Reading a nanobody interface on a conjugal transfer protein, one variant at a time

The target is a conjugal transfer protein from Fastidiosibacteraceae, and the sequence shown may be only one domain of it. The binder is a nanobody, a single antibody domain that reaches its target mainly through three loops, CDR1, CDR2 and CDR3. Residues are numbered sequentially along each chain as shown, not by an antibody scheme.

Target sequence: MKVKYEETTEYKLWQYIQNASSDVILREDFILLDSDRQVTRALNALIKKGKIAKLGYGIYVRLSYSELTGKSYLPNGFVAVAREALTRLGIRWDISEAEKSYNAGESQQVPANPATKILDRFRRTISYRGMELRFE

Starting binder sequence: QVKLEESGGGLVQAGGSLRLSCAASGSTSDIDFMGWFRQAPGKEREFVADIFRPNGRTYYADSVKGRFTIYRDNYKNTVYLQMNSLKPEDTAVYYCNAIEDGVPDDYWGQGTQVTVSS

Backbone model:
Amino acid sequence: MKVKYEETTEYKLWQYIQNASSDVILREDFILLDSDRQVTRALNALIKKGKIAKLGYGIYVRLSYSELTGKSYLPNGFVAVAREALTRLGIRWDISEAEKSYNAGESQQVPANPATKILDRFRRTISYRGMELRFE
Amino acid sequence: QVKLEESGGGLVQAGGSLRLSCAASGSTSDIDFMGWFRQAPGKEREFVADIFRPNGRTYYADSVKGRFTIYRDNYKNTVYLQMNSLKPEDTAVYYCNAIEDGVPDDYWGQGTQVTVSS
């Protein structure tokens, strides 16, 4: 007898993701939900359906859907989401020097895609559709 | 893209040993799992063993626990299946399998025949 969809790992992950307070999803959020293999298969299925996107190894984002464009999109800007991922991973970071200068009134230029000051060891790439989190 | 290449199959007497190898090539850095399935004639393909690459955790089908050991070579992106105390019921085509983070479809090798005679 086949397992009902509502009892699948994919369904359980999606219910968890829909109710999460953050759009950033980490693989470690599911360590107690099911086996490692079932979790990976479920995450891959949700990516195929356009419900989430991969930002980096073990790092994902919940996507929004636009009825107007018929496309999935990031709910927030890429840099904001990427920095949230660092926070969720326990990686300390700070805004760029350019952002600090702007916030202090010392510069009139605001970077469109600012770098991020990394304060801890972090070796993974975070990227989305050609955008990549830059470090200074 | 990832390609999987198996080797090490053959004919062996019951109680004997074989070691299967599976080499992964291509863009392998995001592979979560590498492992083995097998398919005997007239039966469904069944799970044998795998390794979860981030932490090295291994998992085995009940039918092979204590007899088979899966392990990896970090430099070569290769997994091995050491098969000891082989039984005639272990006779099957053994397939290497890999699952990549963010990629819905599994990767499969072409299979290698293991035949265990009485």
């Amino acid at each position: 007898m086949k397992v009902k969809y509502e009892e699948t790992t994919e369904y359980k992950l999606w219910q968890y993701i829909q109710n999460a307070s953050s759009d950033v999803i980490l693989r470690e959020d599911f360590i107690l939900l099911d086996s490692d293999r079932q979790v990976t298969r479920a995450l891959n299925a949700l990516i195929k359906k356009g419900k989430i996107a991969k930002l980096g190894y073990g790092i994902y984002v919940r996507l929004s859907y636009s009825e107007l464009t018929g496309k999935s999109y990031l709910p927030n800007g890429f840099v904001a989401v990427a920095r949230e991922a660092l926070t969720r991973l326990g990686i300390r970071w700070d805004i760029s020097e350019a952002e600090k200068s702007y916030n202090a009134g010392e510069s009139q230029q605001v970077p469109a895609n600012p770098a991020t000051k990394i304060l801890d060891r972090f070796r993974r790439t975070i990227s989305y559709r050609g955008m990549e989190l830059r470090f200074e | 893209q990832v390609k999987l290449e198996e080797s090490g199959g053959g004919l062996v007497q019951a109680g004997g040993s074989l070691r299967l190898s599976c080499a992964a090539s291509g863009s392998t850095s995001d592979i979560d799992f590498m492992g083995w399935f097998r398919q005997a004639p007239g039966k469904e393909r069944e799970f044998v063993a795998d390794i979860f690459r981030p932490n090295g955790r291994t998992y085995y089908a009940d039918s092979v626990k204590g007899r088979f050991t899966i392990y990896r070579d970090n430099y070569k992106n290769t997994v091995y299946l050491q098969m000891n105390s082989l039984k005639p019921e272990d006779t099957a085509v053994y397939y290497c399998n890999a699952i990549e983070d963010g990629v819905p479809d599994d990767y499969w090798g072409q299979g290698t025949q293991v035949t265990v005679s009485s």

No laboratory measurement stands behind what follows: the structures and the outcomes alike are computed, with each effect called from a structure prediction model's view of the interface.

In the starting model, the nanobody sits on a target surface rich in positive charge. In CDR1, the binder's Asp30 forms a salt bridge with the target's Lys54, Asp32 forms one with Arg27 and hydrogen-bonds to Thr40 and Tyr57, and Phe33 packs against Asp36 and Arg37. In CDR2, Asp50 pairs with Arg37, Arg57 pairs with Asp36, Phe52 lies against Arg27 and Asp36, and Pro54 rests on Tyr57. In CDR3, Ile99 covers Arg37 and Arg41, Asp101 bonds with Lys54, Gly58 and Tyr60, and Pro104 packs on Lys48. The backbones of Glu100, Gly102 and Val103 hydrogen-bond to Asn44, while Asp106 pairs with Arg41. This design is the first template. Each variant is compared with the current template and replaces it only if it is predicted to bind better.

The first variant is F52R/G102F, one mutation in CDR2 and one in CDR3. Introducing F52R/G102F into the binder is predicted to decrease its affinity for the target greatly, so the template stays. Phe52 packs on the target's Arg27 and Asp36, and Gly102 makes a backbone hydrogen bond to Asn44. With both changed, the model finds no reliable placement for the binder. An arginine at 52 would bring positive charge near Arg27, which may contribute, but the two mutations cannot be separated.

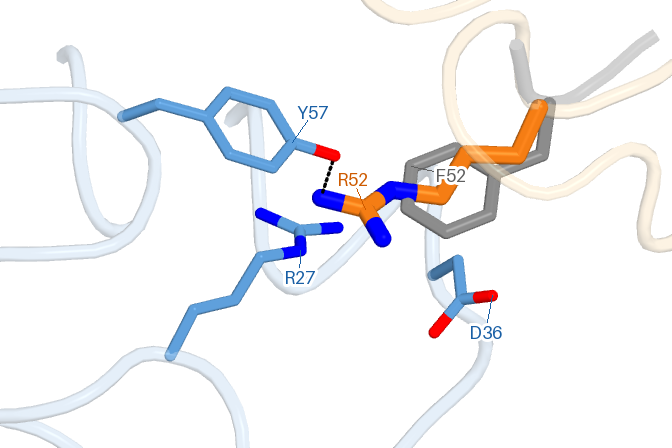
F52R at the binder's CDR2, with the old side chain gray, the new one orange and the target's Arg27, Asp36 and Tyr57 blue. Dashes in these pictures mark polar contacts in a single prediction; a bond that most other predictions lack is treated as absent in the text.

The next variant is D32N/G102E, in CDR1 and CDR3. Relative to the template, D32N/G102E is predicted to bind much worse, and it is set aside. Asp32 holds a salt bridge with the target's Arg27 and hydrogen bonds to Thr40 and Tyr57; Gly102 uses its backbone to reach Asn44. The variant has no trustworthy modelled pose. Asparagine keeps polarity but loses the negative charge that suits Arg27, a plausible part of the cost, though G102E may matter as much.

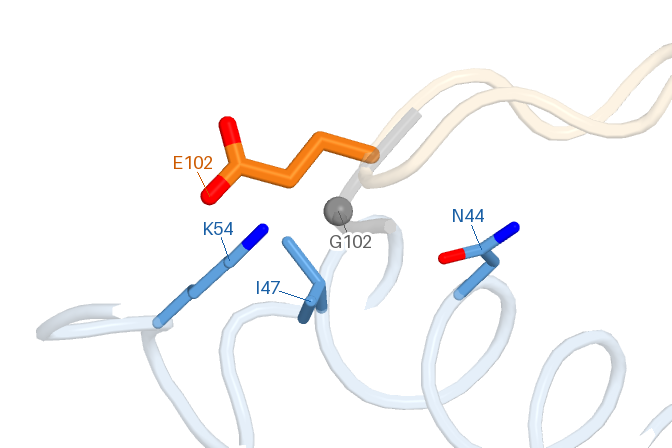
G102E in the binder's CDR3, near the target's Asn44, Ile47 and Lys54.

At the CDR1 position facing Asp36 and Arg37, the mutation is F33M. Following F33M, the binder–target complex shows improved predicted binding, and this variant becomes the template. Met33 still packs on the target's Asp36 and Arg37, as Phe33 did. Nearby, the binder's Tyr59 now packs on Ser35 and its side chain hydrogen-bonds to the backbone of Asp36, while Ile99 also reaches Thr40. Methionine is apolar like phenylalanine but has no rigid ring, which perhaps lets these neighbors settle closer.

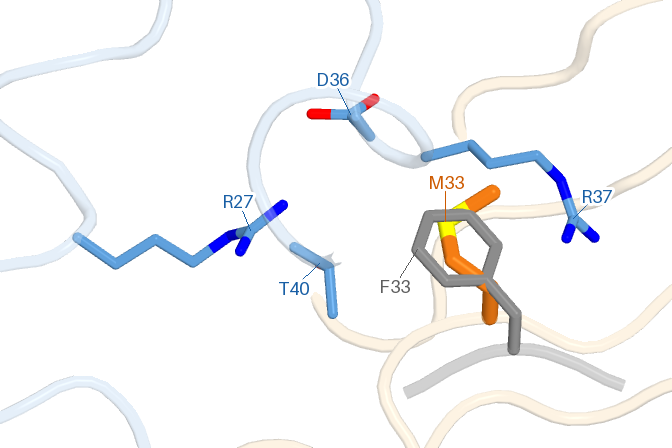
F33M in the binder's CDR1, beside the target's Arg27, Asp36, Arg37 and Thr40.

Two CDR3 positions change together in I99Y/P104N. The I99Y/P104N variant should bind the target far less tightly than the template, by prediction, so the template is kept. Ile99 packs on the target's Arg37, Thr40 and Arg41, and Pro104 on Lys48. Neither replacement is placed with confidence. Tyrosine is bulkier than isoleucine and asparagine is more polar than proline, so either could disturb a fitted apolar contact; the pair does not show which does.

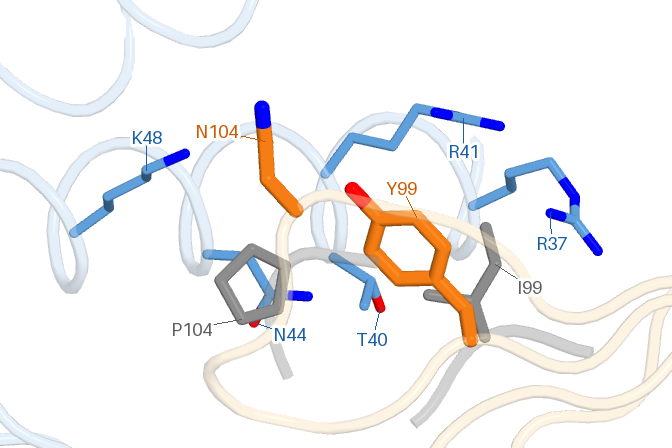
I99Y and P104N in the binder's CDR3, with the target's Arg37, Thr40, Arg41, Asn44 and Lys48.

A single mutation, F52T, returns to the CDR2 position that faces Arg27 and Asp36. Introducing F52T into the binder is predicted to decrease its affinity for the target greatly, and the template does not change. Phe52 covers both target residues with a broad aromatic face. Threonine is much smaller and more polar, and the model loses any dependable pose. With nothing else altered, the loss belongs to this position, probably because the large apolar surface is gone.

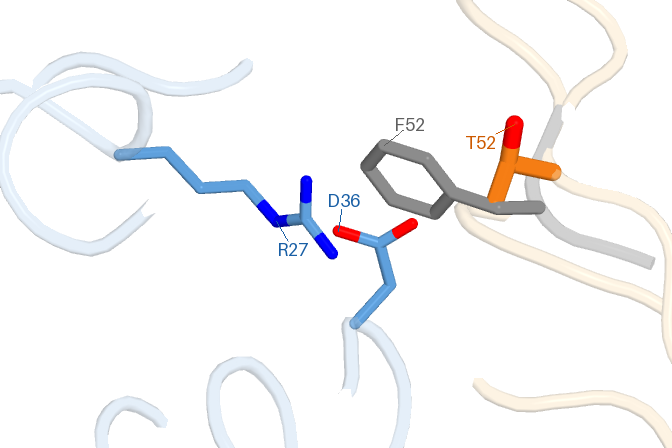
F52T in the binder's CDR2, close to the target's Arg27 and Asp36.

The next pair, R57T/P104L, joins a CDR2 mutation to one in CDR3. Relative to the template, R57T/P104L is predicted to bind much worse, so it is not carried forward. Arg57 forms a salt bridge with the target's Asp36; Thr57 only grazes that residue. Leu104, by contrast, keeps the packing on Lys48 and adds Ala45. The contacts therefore point toward the lost charge pair as the likelier cost, although neither mutation is tested alone.

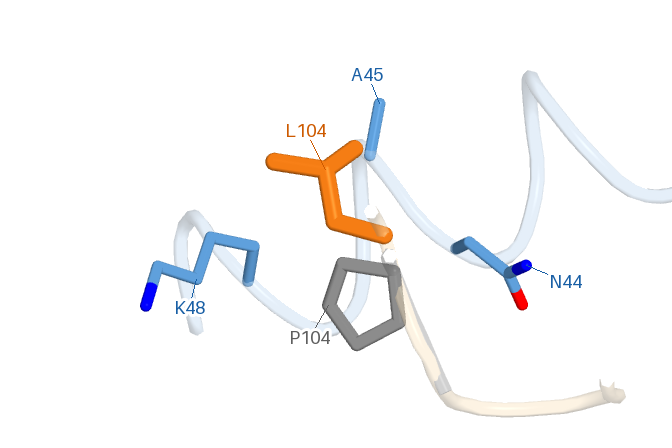
P104L in the binder's CDR3, near the target's Asn44, Ala45 and Lys48.

CDR2 and CDR3 change again in F52I/D101A. Following F52I/D101A, the binder–target complex shows severely impaired predicted binding, and the template remains. Phe52 packs on the target's Arg27 and Asp36. Asp101 forms a salt bridge with Lys54, and its side chain hydrogen-bonds to Tyr60 and to the backbone of Gly58. Alanine can make none of those side-chain bonds, and no confident placement survives. That loss may weigh heavily, but F52I also removes an aromatic ring, so the blame stays shared.

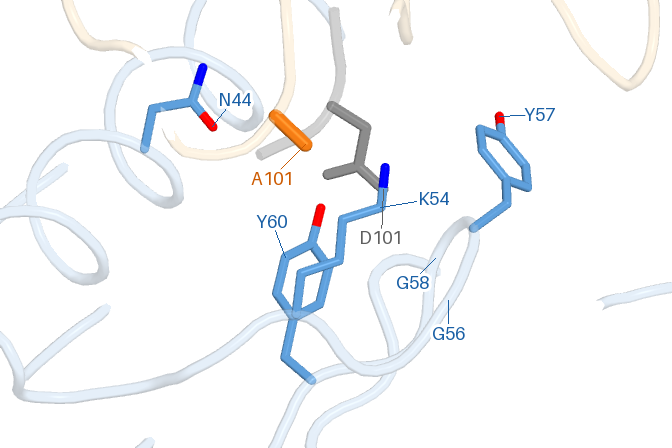
D101A in the binder's CDR3, among the target's Asn44, Lys54, Gly56, Tyr57, Gly58 and Tyr60.

In CDR1, the mutation I31L swaps one aliphatic side chain for another. The I31L variant should bind the target about as well as the template, by prediction, and the template is retained. The binder's Ile31 sits at the margin, with only a faint touch on the target's Tyr57, and Leu31 does the same. Two apolar side chains of similar size, both at the edge, would be expected to behave alike.

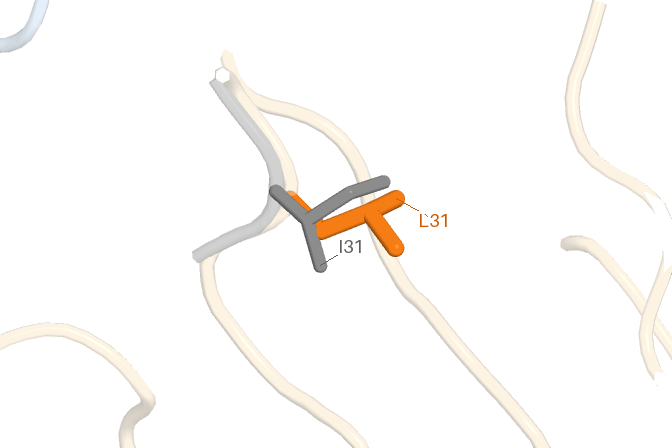
I31L in the binder's CDR1, with no target residue close enough to be drawn.

Position 33 of CDR1 is revisited with M33E. Introducing M33E into the binder is predicted to decrease its affinity for the target greatly, so Met33 stays. Glu33 gains contacts of its own: a salt bridge with the target's Arg27, a hydrogen bond to Thr40 and another to the backbone of Arg37. Yet Asp32 loses its salt bridge with Arg27 and its bond to Thr40, and Asp30 no longer packs on Tyr57. The new acid seems to take over its neighbor's partners rather than add to them.

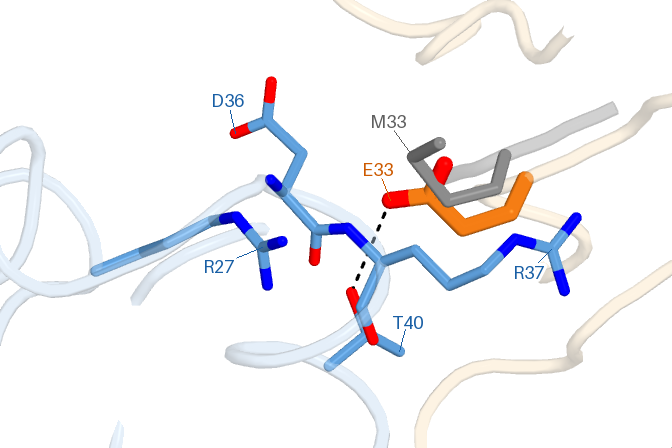
M33E in the binder's CDR1, with the target's Arg27, Asp36, Arg37 and Thr40.

Both mutations of F52V/P54R lie in CDR2. Relative to the template, F52V/P54R is predicted to bind about the same, and the template is unchanged. Val52 keeps packing on the target's Asp36 but gives up Arg27, which Phe52 covers. Arg54 keeps the packing on Tyr57 that Pro54 makes, adds packing on Arg27 and forms a salt bridge with Asp36, though it also brings like charge near Arg27. A gain at one position may be offsetting a loss at the other.

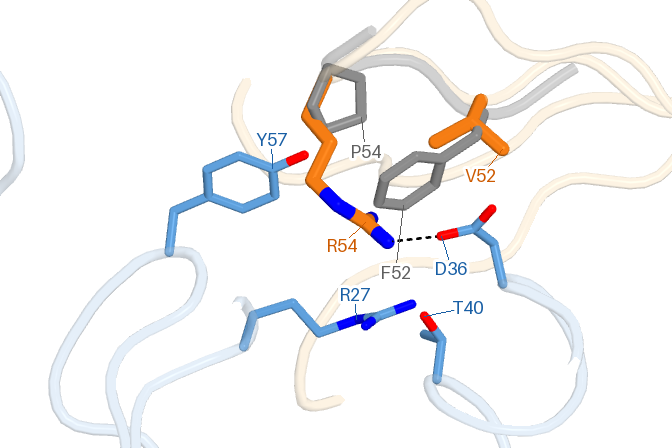
F52V and P54R in the binder's CDR2, near the target's Arg27, Asp36, Thr40 and Tyr57.

CDR3 supplies both mutations in N97V/E100K. Following N97V/E100K, the binder–target complex shows severely impaired predicted binding, and the variant is dropped. Asn97 hydrogen-bonds to the target's Arg37, whereas Val97 has no steady target contact. Lys100 keeps the backbone bond to Asn44, but Asp106 loses its salt bridge with Arg37. Replacing an acid with a base could also suit this positively charged surface poorly. The two effects remain entangled.

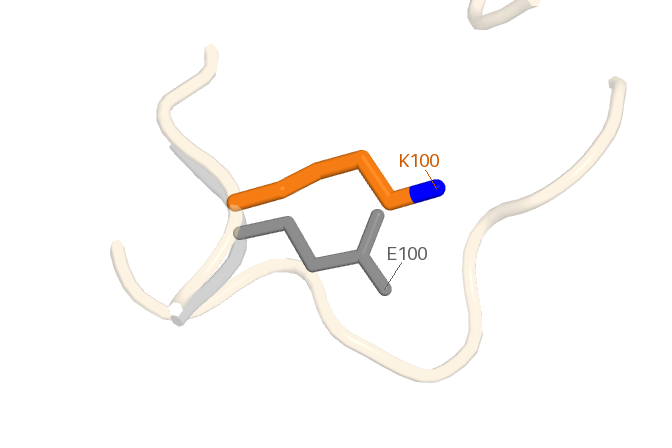
E100K in the binder's CDR3, with no target residue close enough to be drawn.

D32N/P54A pairs a CDR1 mutation with one in CDR2. The D32N/P54A variant should bind the target far less tightly than the template, by prediction, and the template holds. Asp32 provides the charge pair with the target's Arg27 and bonds to Thr40 and Tyr57, while Pro54 packs on Tyr57. No reliable pose is modelled once both change. Losing the negative charge beside Arg27 is again a reasonable suspect, but alanine's smaller surface at 54 is not ruled out.

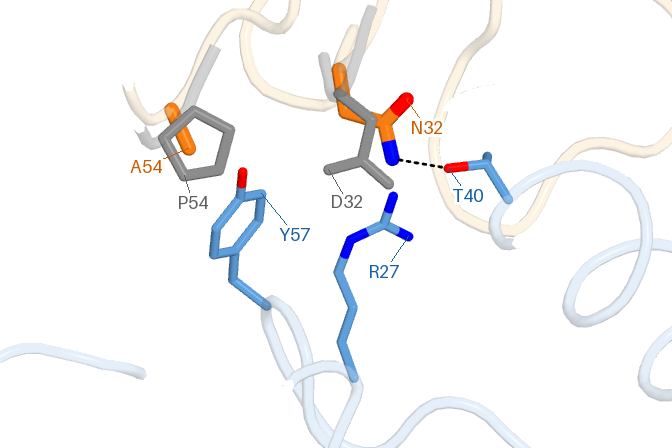
D32N and P54A in the binder, around the target's Arg27, Thr40 and Tyr57.

P54R now appears alone in CDR2. Introducing P54R into the binder is predicted to increase its affinity for the target, and the variant becomes the template. Arg54 keeps the packing on the target's Tyr57, adds Arg27 and forms a salt bridge with Glu28. Arg57 of the binder also gains a hydrogen bond to the backbone of the target's Ile31. There are costs: Arg54 lies near the like-charged Arg124, and Asp101 loses its salt bridge with Lys54. The new acidic partner probably outweighs them. Since F52V/P54R gave no predicted gain, valine at 52 appears to cancel this benefit.

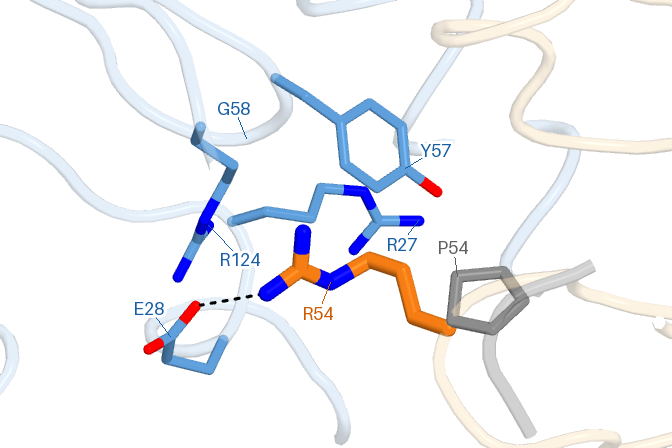
P54R in the binder's CDR2, with the target's Arg27, Glu28, Tyr57, Gly58 and Arg124.

M33L/Y59L changes CDR1 and CDR2 together. Relative to the template, M33L/Y59L is predicted to bind better, and it becomes the new template. Leu33 packs on the target's Asp36 and Arg37 as Met33 does, and also on Thr40. Leu59 merely brushes Ser35, giving up Tyr59's packing and hydrogen bonds around Asp36, and Ile99 no longer packs on Thr40. The contacts lost at 59 do not explain an improvement; the fuller packing of Leu33 may, but the mutations are not separated.

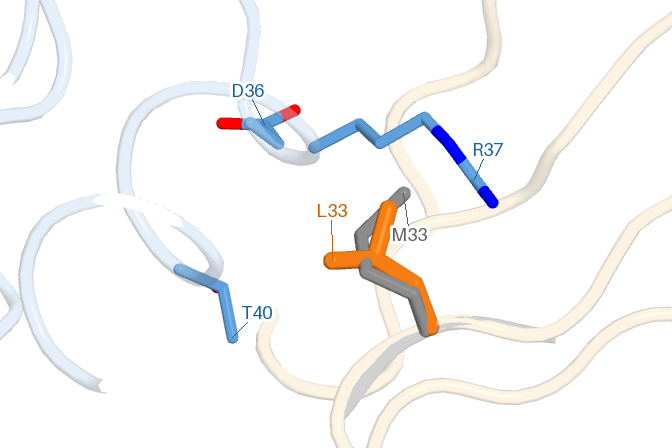
M33L in the binder's CDR1, against the target's Asp36, Arg37 and Thr40.

D32L is a single mutation in CDR1, at the position that faces Arg27. Following D32L, the binder–target complex shows impaired predicted binding, so Asp32 is kept. Leu32 still packs on the target's Tyr57 but loses the salt bridge with Arg27 and the hydrogen bonds to Thr40 and Tyr57. Arg54 also lets go of Arg27 and Glu28. Asp101 regains its salt bridge with Lys54, evidently not enough to compensate. Leucine can supply neither charge nor hydrogen bonds here, the likeliest reason for the loss.

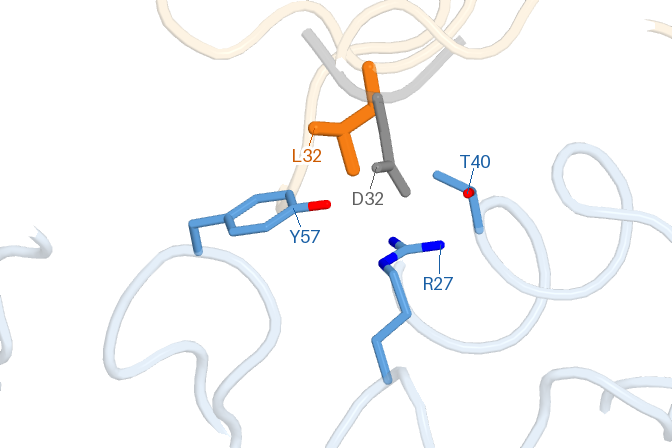
D32L in the binder's CDR1, near the target's Arg27, Thr40 and Tyr57.

The best design overall is therefore the template carrying F33L, P54R and Y59L relative to the start, and it is predicted to bind far better than the starting binder.

Final binder sequence: QVKLEESGGGLVQAGGSLRLSCAASGSTSDIDLMGWFRQAPGKEREFVADIFRRNGRTLYADSVKGRFTIYRDNYKNTVYLQMNSLKPEDTAVYYCNAIEDGVPDDYWGQGTQVTVSS

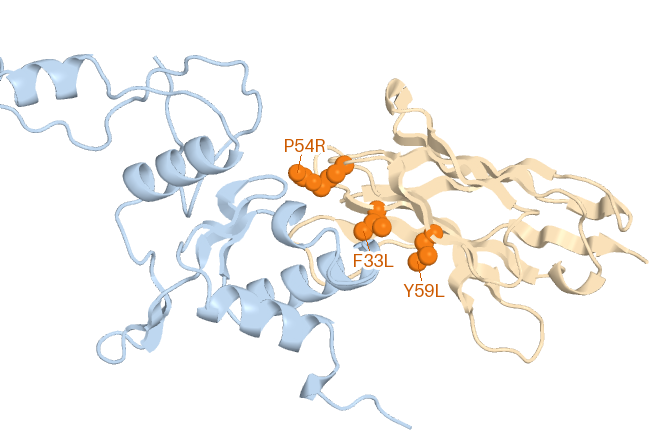
The whole final complex, with the target pale blue, the binder pale orange and the side chains changed by F33L, P54R and Y59L as orange spheres.

What this target wants from a binder, as far as the predictions go, is acids set against its basic patches, apolar side chains between them, and a few well-placed bases for its own acids. At position 32, the predictions favor aspartate, which meets Arg27, Thr40 and Tyr57; leucine alone is worse, and asparagine appears only in pairs that fail. Position 33 favors an uncharged, apolar side chain against Asp36 and Arg37: methionine improves on phenylalanine, leucine arrives with a further gain shared with Y59L, and glutamate is strongly disfavored.

Position 52 favors phenylalanine over Arg27 and Asp36. Threonine alone is very costly, valine seems to erase the gain from Arg54, and arginine and isoleucine occur only in failed pairs. Position 54 favors arginine, which can reach Glu28 while still covering Tyr57. Arg57 is worth keeping for Asp36, though its loss is tested only alongside P104L.

In CDR3, the safer course is to keep Asn97, Ile99, Glu100, Asp101 and Gly102, since every variant touching them is predicted to fail badly, always with a second mutation involved. Position 104 is less clear, because leucine there still packs well. Position 31 tolerates leucine without gain, and position 59 accepts leucine at least beside Leu33. Above all, the predictions caution against removing an acid that faces a target base, shrinking the aromatic at 52, or judging a mutation by its own new contacts when its neighbors lose theirs.